# Side-chain swaps in a nanobody against profilin-1

The starting design was a nanobody (VHH) that found no settled position on its target, the actin-binding protein profilin-1 (pfn-1) of *Caenorhabditis elegans*. Every structure and outcome described here came from computational prediction, not from an experiment.

Target sequence: MSGWNAYIDTMTAAAPSIKRCAIVGAADGSVWARTEADNVFKASEEELKTFVALFNDVTQVPAKGADIEGVHYVVPRTEESLIFGKKENTGFFAVKTKSAVLIAVYEGPNEVAAQVRKAVESMQTYLNNAGY

Starting nanobody: EVQLVESGGGLVQPGGSLTLSCAASGFTFDDYALAWYRQAPGKKRELVAGISSGGDIVYMDSVKGRFTISRDNAKNSVYLQMNSLRAEDTAVYYCAAPKPPPEGYGFDYWGQGTLVTVSS

A model of the two together, with the target as the first chain:
Amino acid sequence: MSGWNAYIDTMTAAAPSIKRCAIVGAADGSVWARTEADNVFKASEEELKTFVALFNDVTQVPAKGADIEGVHYVVPRTEESLIFGKKENTGFFAVKTKSAVLIAVYEGPNEVAAQVRKAVESMQTYLNNAGY
Amino acid sequence: EVQLVESGGGLVQPGGSLTLSCAASGFTFDDYALAWYRQAPGKKRELVAGISSGGDIVYMDSVKGRFTISRDNAKNSVYLQMNSLRAEDTAVYYCAAPKPPPEGYGFDYWGQGTLVTVSS
């Protein structure tokens, strides 16, 4: 799985406001890669399994919110393959590819959110085009 | 046309209470999360509270237990009950809503703001 770490580096370089991120399997939430060391992405297996299952019906997510890393977020809206959550001055974007879910947790105002979304959507497109 | 109109701001002593209201129009209110943000002079705008379309709620840590967000879908309104107010709660408070599809990144529509001043 060390090859997946390059995609983590690419996303964090594209949007420096990303504090933590991960690439997890869409079927089971298994961690393929994540930020490590001082910026460890800390989510349990159970939390990730529950989180990726949200993509089975994204239309229900705005009513419930979402949890990642033990933090509850309000979900303002969703798109077919994207979930966006907010809490305080932090948020996340998560996007689904054929095989994976990309999760990026960031800090900053709404202007920063646009940059984070672009970074994760660019990677989503790349992975989908590569068959993932 | 989306419109968000805040009211209820004012001058209050520390420990006092205020209720902010936000009347919304121009979108399907029931389908969207609503939020209150605030901005104090010289500070970044911050999310105070959010309420999902289904009534699920998030608060910033410093207001938990003191502030209550609620929504009334029949009146297209969202409220912020602020109790035990402190000097650091002084700010302009904004009601916010997501931009309707296809574009938007969370809370993109804002009201004009209502000033809350907590001072002796």

Residues are numbered sequentially along each chain, not by an antibody scheme. Each design was built from, and compared with, the best one so far, called the template.

## Ser52Gly

The Ser52Gly swap in the binder's CDR2 loop greatly improved predicted binding, and this design became the template. The nanobody now took a defined position, with Gly52 lightly touching target Pro62 and Val74. Glycine contributed little contact itself, so it probably helped by making room or by permitting a backbone shape that suited the target.

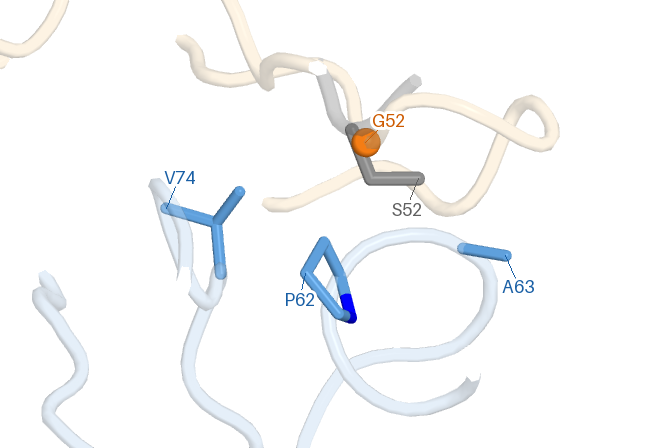
Ser52Gly near target Pro62, Ala63 and Val74, with the old residue in gray, the new in orange and the target's residues in blue. Here and below, any dashes link polar atoms that lie close in one sampled model; some don't hold up in repeat predictions, and the text doesn't count them.

## Gly52Ser/Ile57Thr/Pro102Asp

The Gly52Ser/Ile57Thr/Pro102Asp design was predicted to bind far worse. In the template, Ile57 of CDR2 grazed target His72, and the backbone of Pro102 in CDR3 hydrogen-bonded to target Arg117. After the swaps, no reliable placement remained. The return of Ser52 was the likeliest cause, although the three changes were not separated.

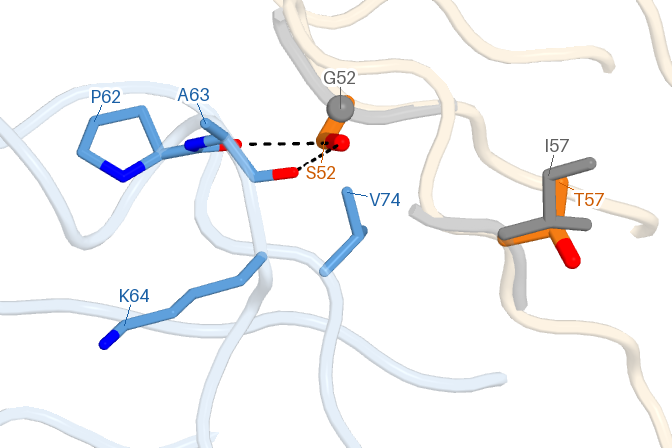
Gly52Ser and Ile57Thr with target Pro62, Ala63, Lys64 and Val74.

## Ser53Thr

Ser53Thr, in CDR2, sharply reduced predicted binding. Ser53 had formed a backbone-to-backbone hydrogen bond with target Pro62 and had also bonded to the backbone of target Ala63. With threonine, the complex lost its defined arrangement. Threonine keeps the hydroxyl and adds only a methyl group, so the contacts offered no clear reason for so large a loss on this template.

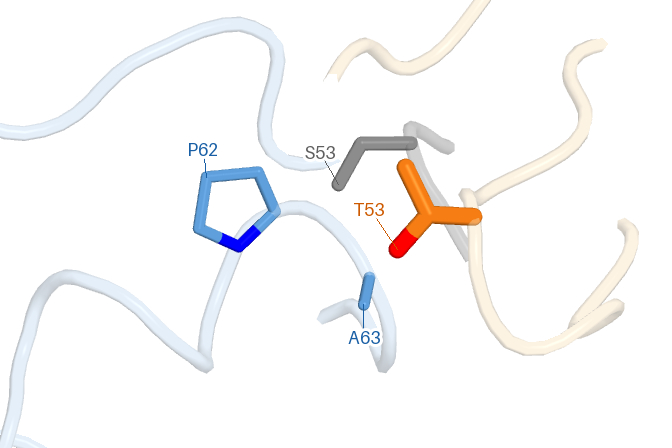
Ser53Thr beside target Pro62 and Ala63.

## Asp56Asn/Asp108Gln

Asp56Asn/Asp108Gln underperformed badly in silico. Asp56 in CDR2 had rested against target Lys64 and His72 and hydrogen-bonded to the histidine, while Asp108 in CDR3 only brushed target Asn110. With both acids replaced by neutral amides, the binder could not be placed with confidence. Losing the negative charge beside Lys64 may have mattered, but neither swap was tested alone.

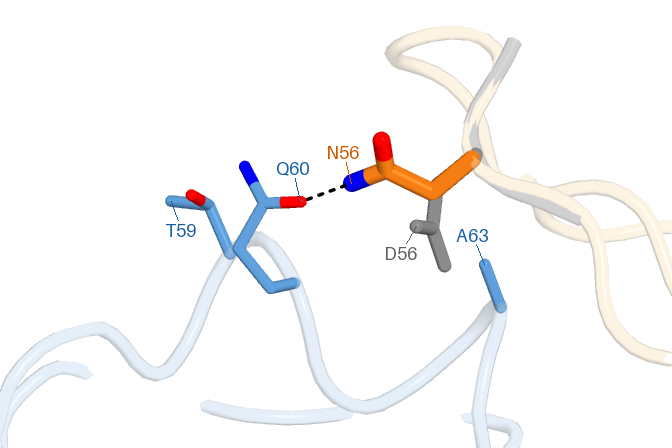
Asp56Asn, with the old binder laid onto the new pose, shown with target Thr59, Gln60 and Ala63.

## Gly52Ser/Ile57Thr/Pro102Tyr

Predicted binding fell steeply with Gly52Ser/Ile57Thr/Pro102Tyr. The template's light CDR2 contacts with target Pro62, His72 and Val74 gave way to an uncertain placement. A large aromatic residue at binder position 102 did not rescue the Ser52 and Thr57 pair.

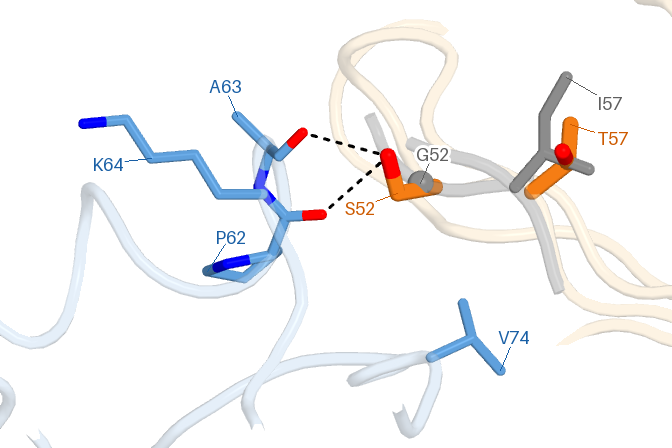
Gly52Ser and Ile57Thr near target Pro62, Ala63, Lys64 and Val74.

## Gly52Ser/Ile57Thr/Pro102Thr

Gly52Ser/Ile57Thr/Pro102Thr was predicted to bind much worse than the template. A small polar residue replaced the proline that had bonded to target Arg117, and the nanobody again failed to settle. Three different side chains at position 102 had given the same result, which pointed to something shared: Ser52, Thr57 or the loss of proline. The starting design's behavior made Ser52 the leading suspect.

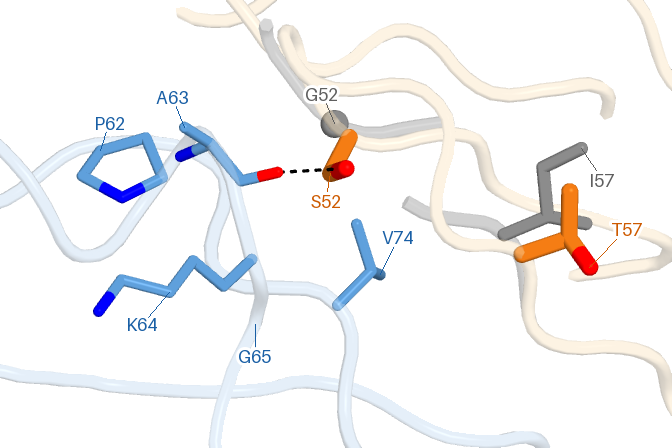
Gly52Ser and Ile57Thr alongside target Pro62, Ala63, Lys64, Gly65 and Val74.

## Pro100Glu

Pro100Glu, in CDR3, improved predicted binding and joined Gly52 in the template. Both proline and glutamate made only slight contact with target Arg77, and no new salt bridge appeared. Longer-range attraction to the arginine, or a freer backbone, might account for the gain, but the contacts alone did not.

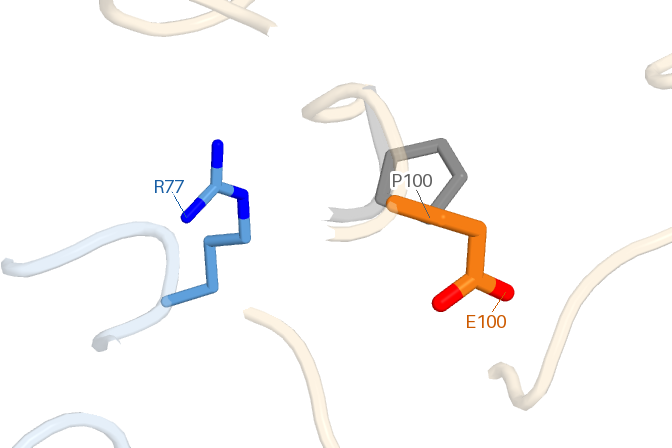
Pro100Glu beside target Arg77.

## Ile51Val/Ser53Thr/Gly55Asp/Ile57Thr

The CDR2 swaps Ile51Val/Ser53Thr/Gly55Asp/Ile57Thr left predicted binding essentially unchanged and were not kept. Binder positions 51, 55 and 57 still just reached target Val74, Ala63 and His72, respectively. Thr53 preserved serine's hydrogen bonds and its packing against target Pro62. A swap that had been damaging alone was therefore tolerated here, perhaps because Glu100 had steadied the complex or the neighboring changes compensated.

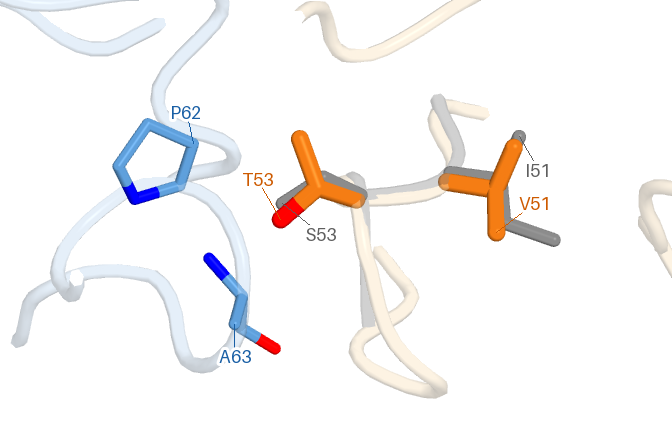
Ser53Thr and Ile51Val with target Pro62 and Ala63.

## Asp31Val/Ser53Thr/Gly54Ala

Asp31Val/Ser53Thr/Gly54Ala roughly matched the template in silico and was set aside. In CDR1, Val31 skimmed target Pro62 as aspartate had, and Thr53 again held the serine's contacts. Ala54 sat against target Ala63, where glycine had only grazed Pro62 and Ala63, but this closer fit brought no net gain.

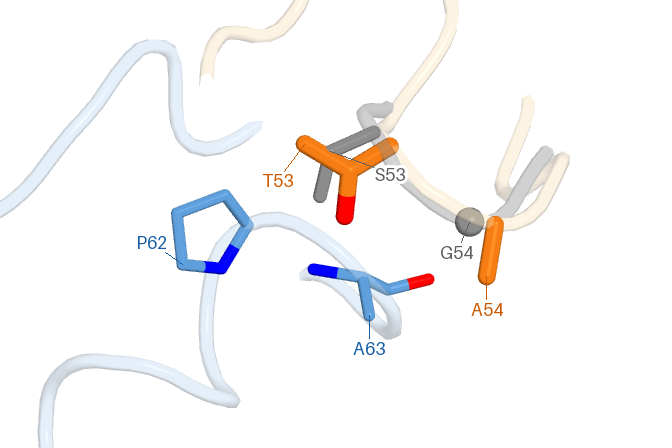
Ser53Thr and Gly54Ala next to target Pro62 and Ala63.

## Pro102Tyr

On its own, Pro102Tyr reduced predicted binding. The backbone hydrogen bond from this CDR3 position switched from target Arg117 to Glu79. Binder Tyr105 gained a backbone hydrogen bond to target Lys86, but binder Pro101 no longer lay against target Arg77 and Glu79. Proline's rigid ring probably held the loop in a shape that served its neighbor as well as itself.

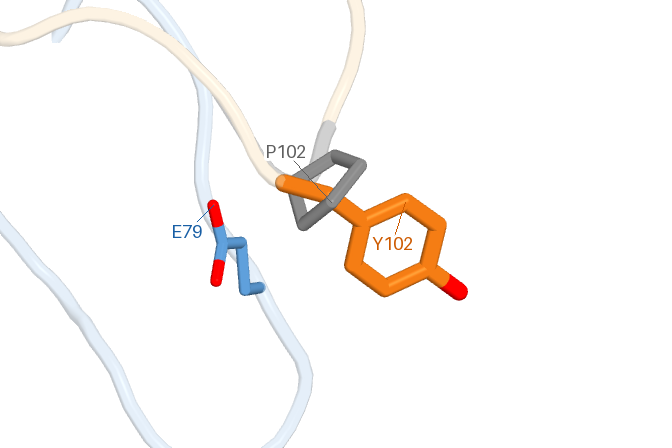
Pro102Tyr beside target Glu79.

## Asp31Thr/Ile51Val/Ile57Thr

With Asp31Thr/Ile51Val/Ile57Thr, predicted binding stayed about level, and the template was retained. The three positions kept their marginal contacts with target Pro62, Val74 and His72, respectively. A backbone hydrogen bond from binder Asp61 to target Glu88 disappeared without evident net cost.

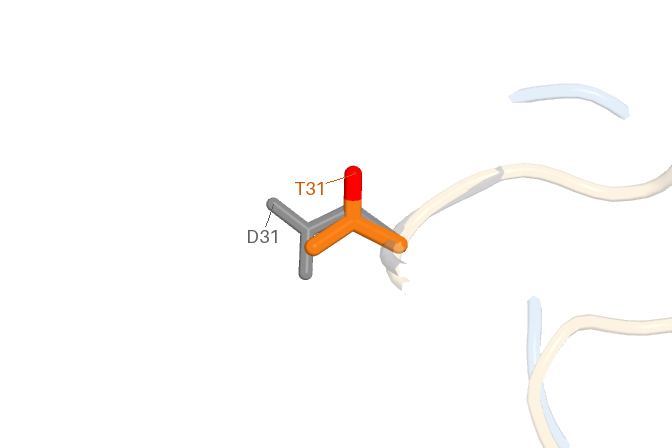
Asp31Thr, with no target residue near enough to be drawn.

## Asp31Val/Leu34Met/Ile51Val/Ser53Thr

Asp31Val/Leu34Met/Ile51Val/Ser53Thr slightly outperformed the template in silico, and all four swaps were carried forward. Val31 lost aspartate's faint contact with target Pro62, while Val51 and Thr53 behaved like the residues they replaced. Position 34, in CDR1, had no consistent contact with the target before or after. Leu34Met was the only swap not seen earlier and may have adjusted the nanobody's internal packing, but it was not isolated, and the contacts left the small gain unexplained.

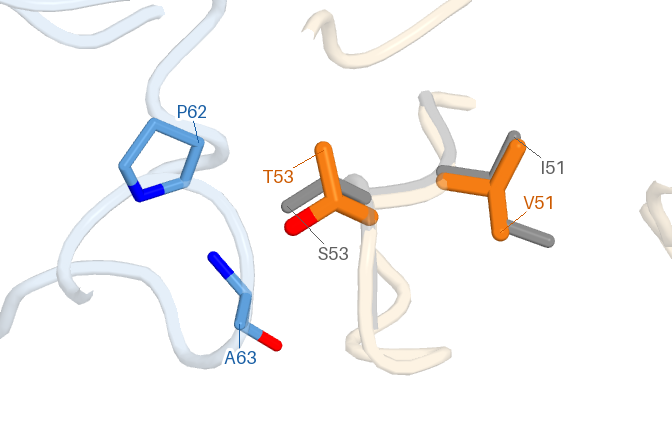
Ser53Thr and Ile51Val near target Pro62 and Ala63.

## Val31Ile/Gly55Asp/Ile57Thr

Val31Ile/Gly55Asp/Ile57Thr made no appreciable difference to predicted binding and was not adopted. Binder residue 31 still lacked a steady partner, and residues 55 and 57 still only brushed target Ala63 and His72. Such peripheral roles would explain why changes in size and charge had so little effect.

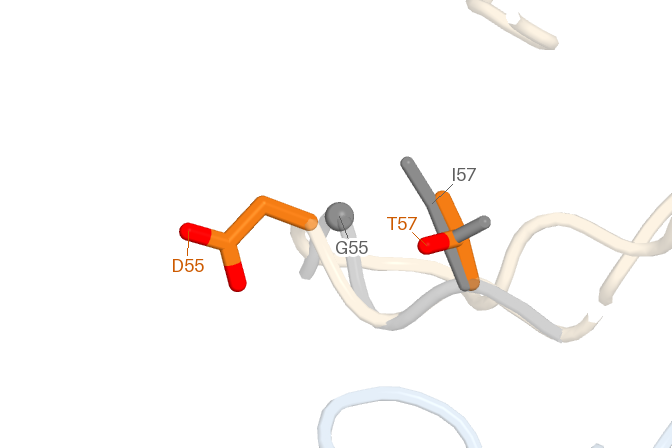
Gly55Asp and Ile57Thr, with no target residue close enough to appear.

## Thr53Leu/Asp56Met/Val58Ile

The CDR2 design Thr53Leu/Asp56Met/Val58Ile was predicted to bind far worse. Leu53, which has no hydroxyl, leaned on target Ala63 but lost the hydrogen bonds to Pro62 and Ala63. Met56 spread across target Lys64, Gly65, His72 and Val74 but gave up the bond to His72. Ile58 kept target Val74 and Lys87 while losing His72 and Tyr73.

Elsewhere, binder Leu47 came away from target Lys86, and target Lys87 lost both its hydrogen bond to the backbone of binder Tyr59 and its salt bridge with binder Asp61. Together, the bulkier nonpolar side chains appeared to shift this face of the nanobody.

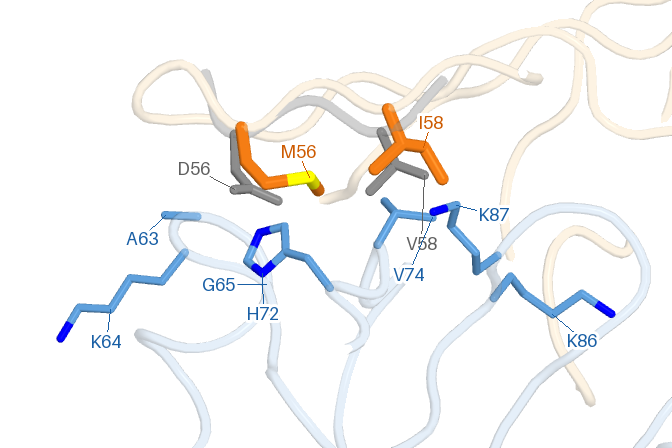
Asp56Met and Val58Ile with target Ala63, Lys64, Gly65, His72, Val74, Lys86 and Lys87.

## Asp31Val/Leu34Met/Ile51Val/Ser52Gly/Ser53Thr/Pro100Glu

The best design carried these six swaps. It was predicted to bind far better than the starting nanobody, through a confidently modelled interface.

Final nanobody: EVQLVESGGGLVQPGGSLTLSCAASGFTFDVYAMAWYRQAPGKKRELVAGVGTGGDIVYMDSVKGRFTISRDNAKNSVYLQMNSLRAEDTAVYYCAAPKEPPEGYGFDYWGQGTLVTVSS

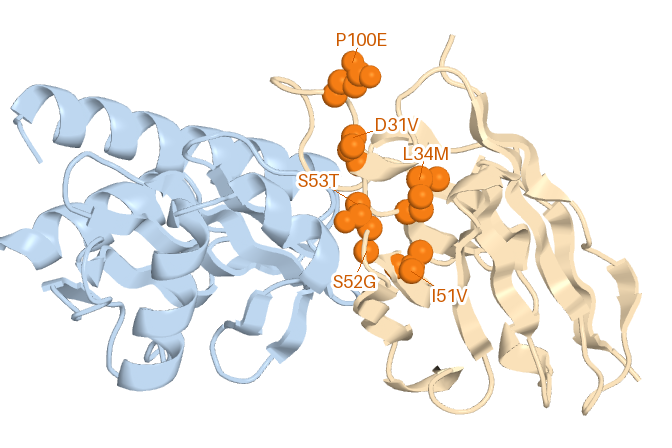
The whole final complex, with the target in pale blue, the binder in pale orange and side chains that differ from the start as orange spheres.

## What profilin-1 wants from a binder

In CDR2, the predictions favored glycine at 52, which gave the largest gain, and a small hydroxyl residue at 53 to bond with the target helix at Pro62 and Ala63. Threonine served there only in designs that also carried Glu100 and other swaps. Asp56 supplied an acidic, hydrogen-bonding group beside target Lys64 and His72, and compact Val58 covered target His72 to Val74 and Lys87. In the framework, Leu47 lay across target Lys86 to Glu88, and Asp61 paired with target Lys87.

In CDR3, the predictions favored glutamate at 100, near target Arg77, and proline at 102. Binder Pro98 and Pro101 rested on target Arg77, while the loop's backbone hydrogen-bonded to Arg77 and Arg117. Aromatic Tyr105 met the target helix at Ala113, Ala114 and Arg117, and Phe107 met target Val74, Pro76 and Lys86, although neither was varied. In CDR1, Tyr32 and Ala33 engaged target Arg77 and Pro76, respectively.

Binder positions 31, 51, 55 and 57 tolerated the changes tried in several combinations. The predictions disfavored serine at 52, tyrosine at 102, neutralizing Asp56 and Asp108 together, and placing larger hydrophobic residues at 53, 56 and 58 at once.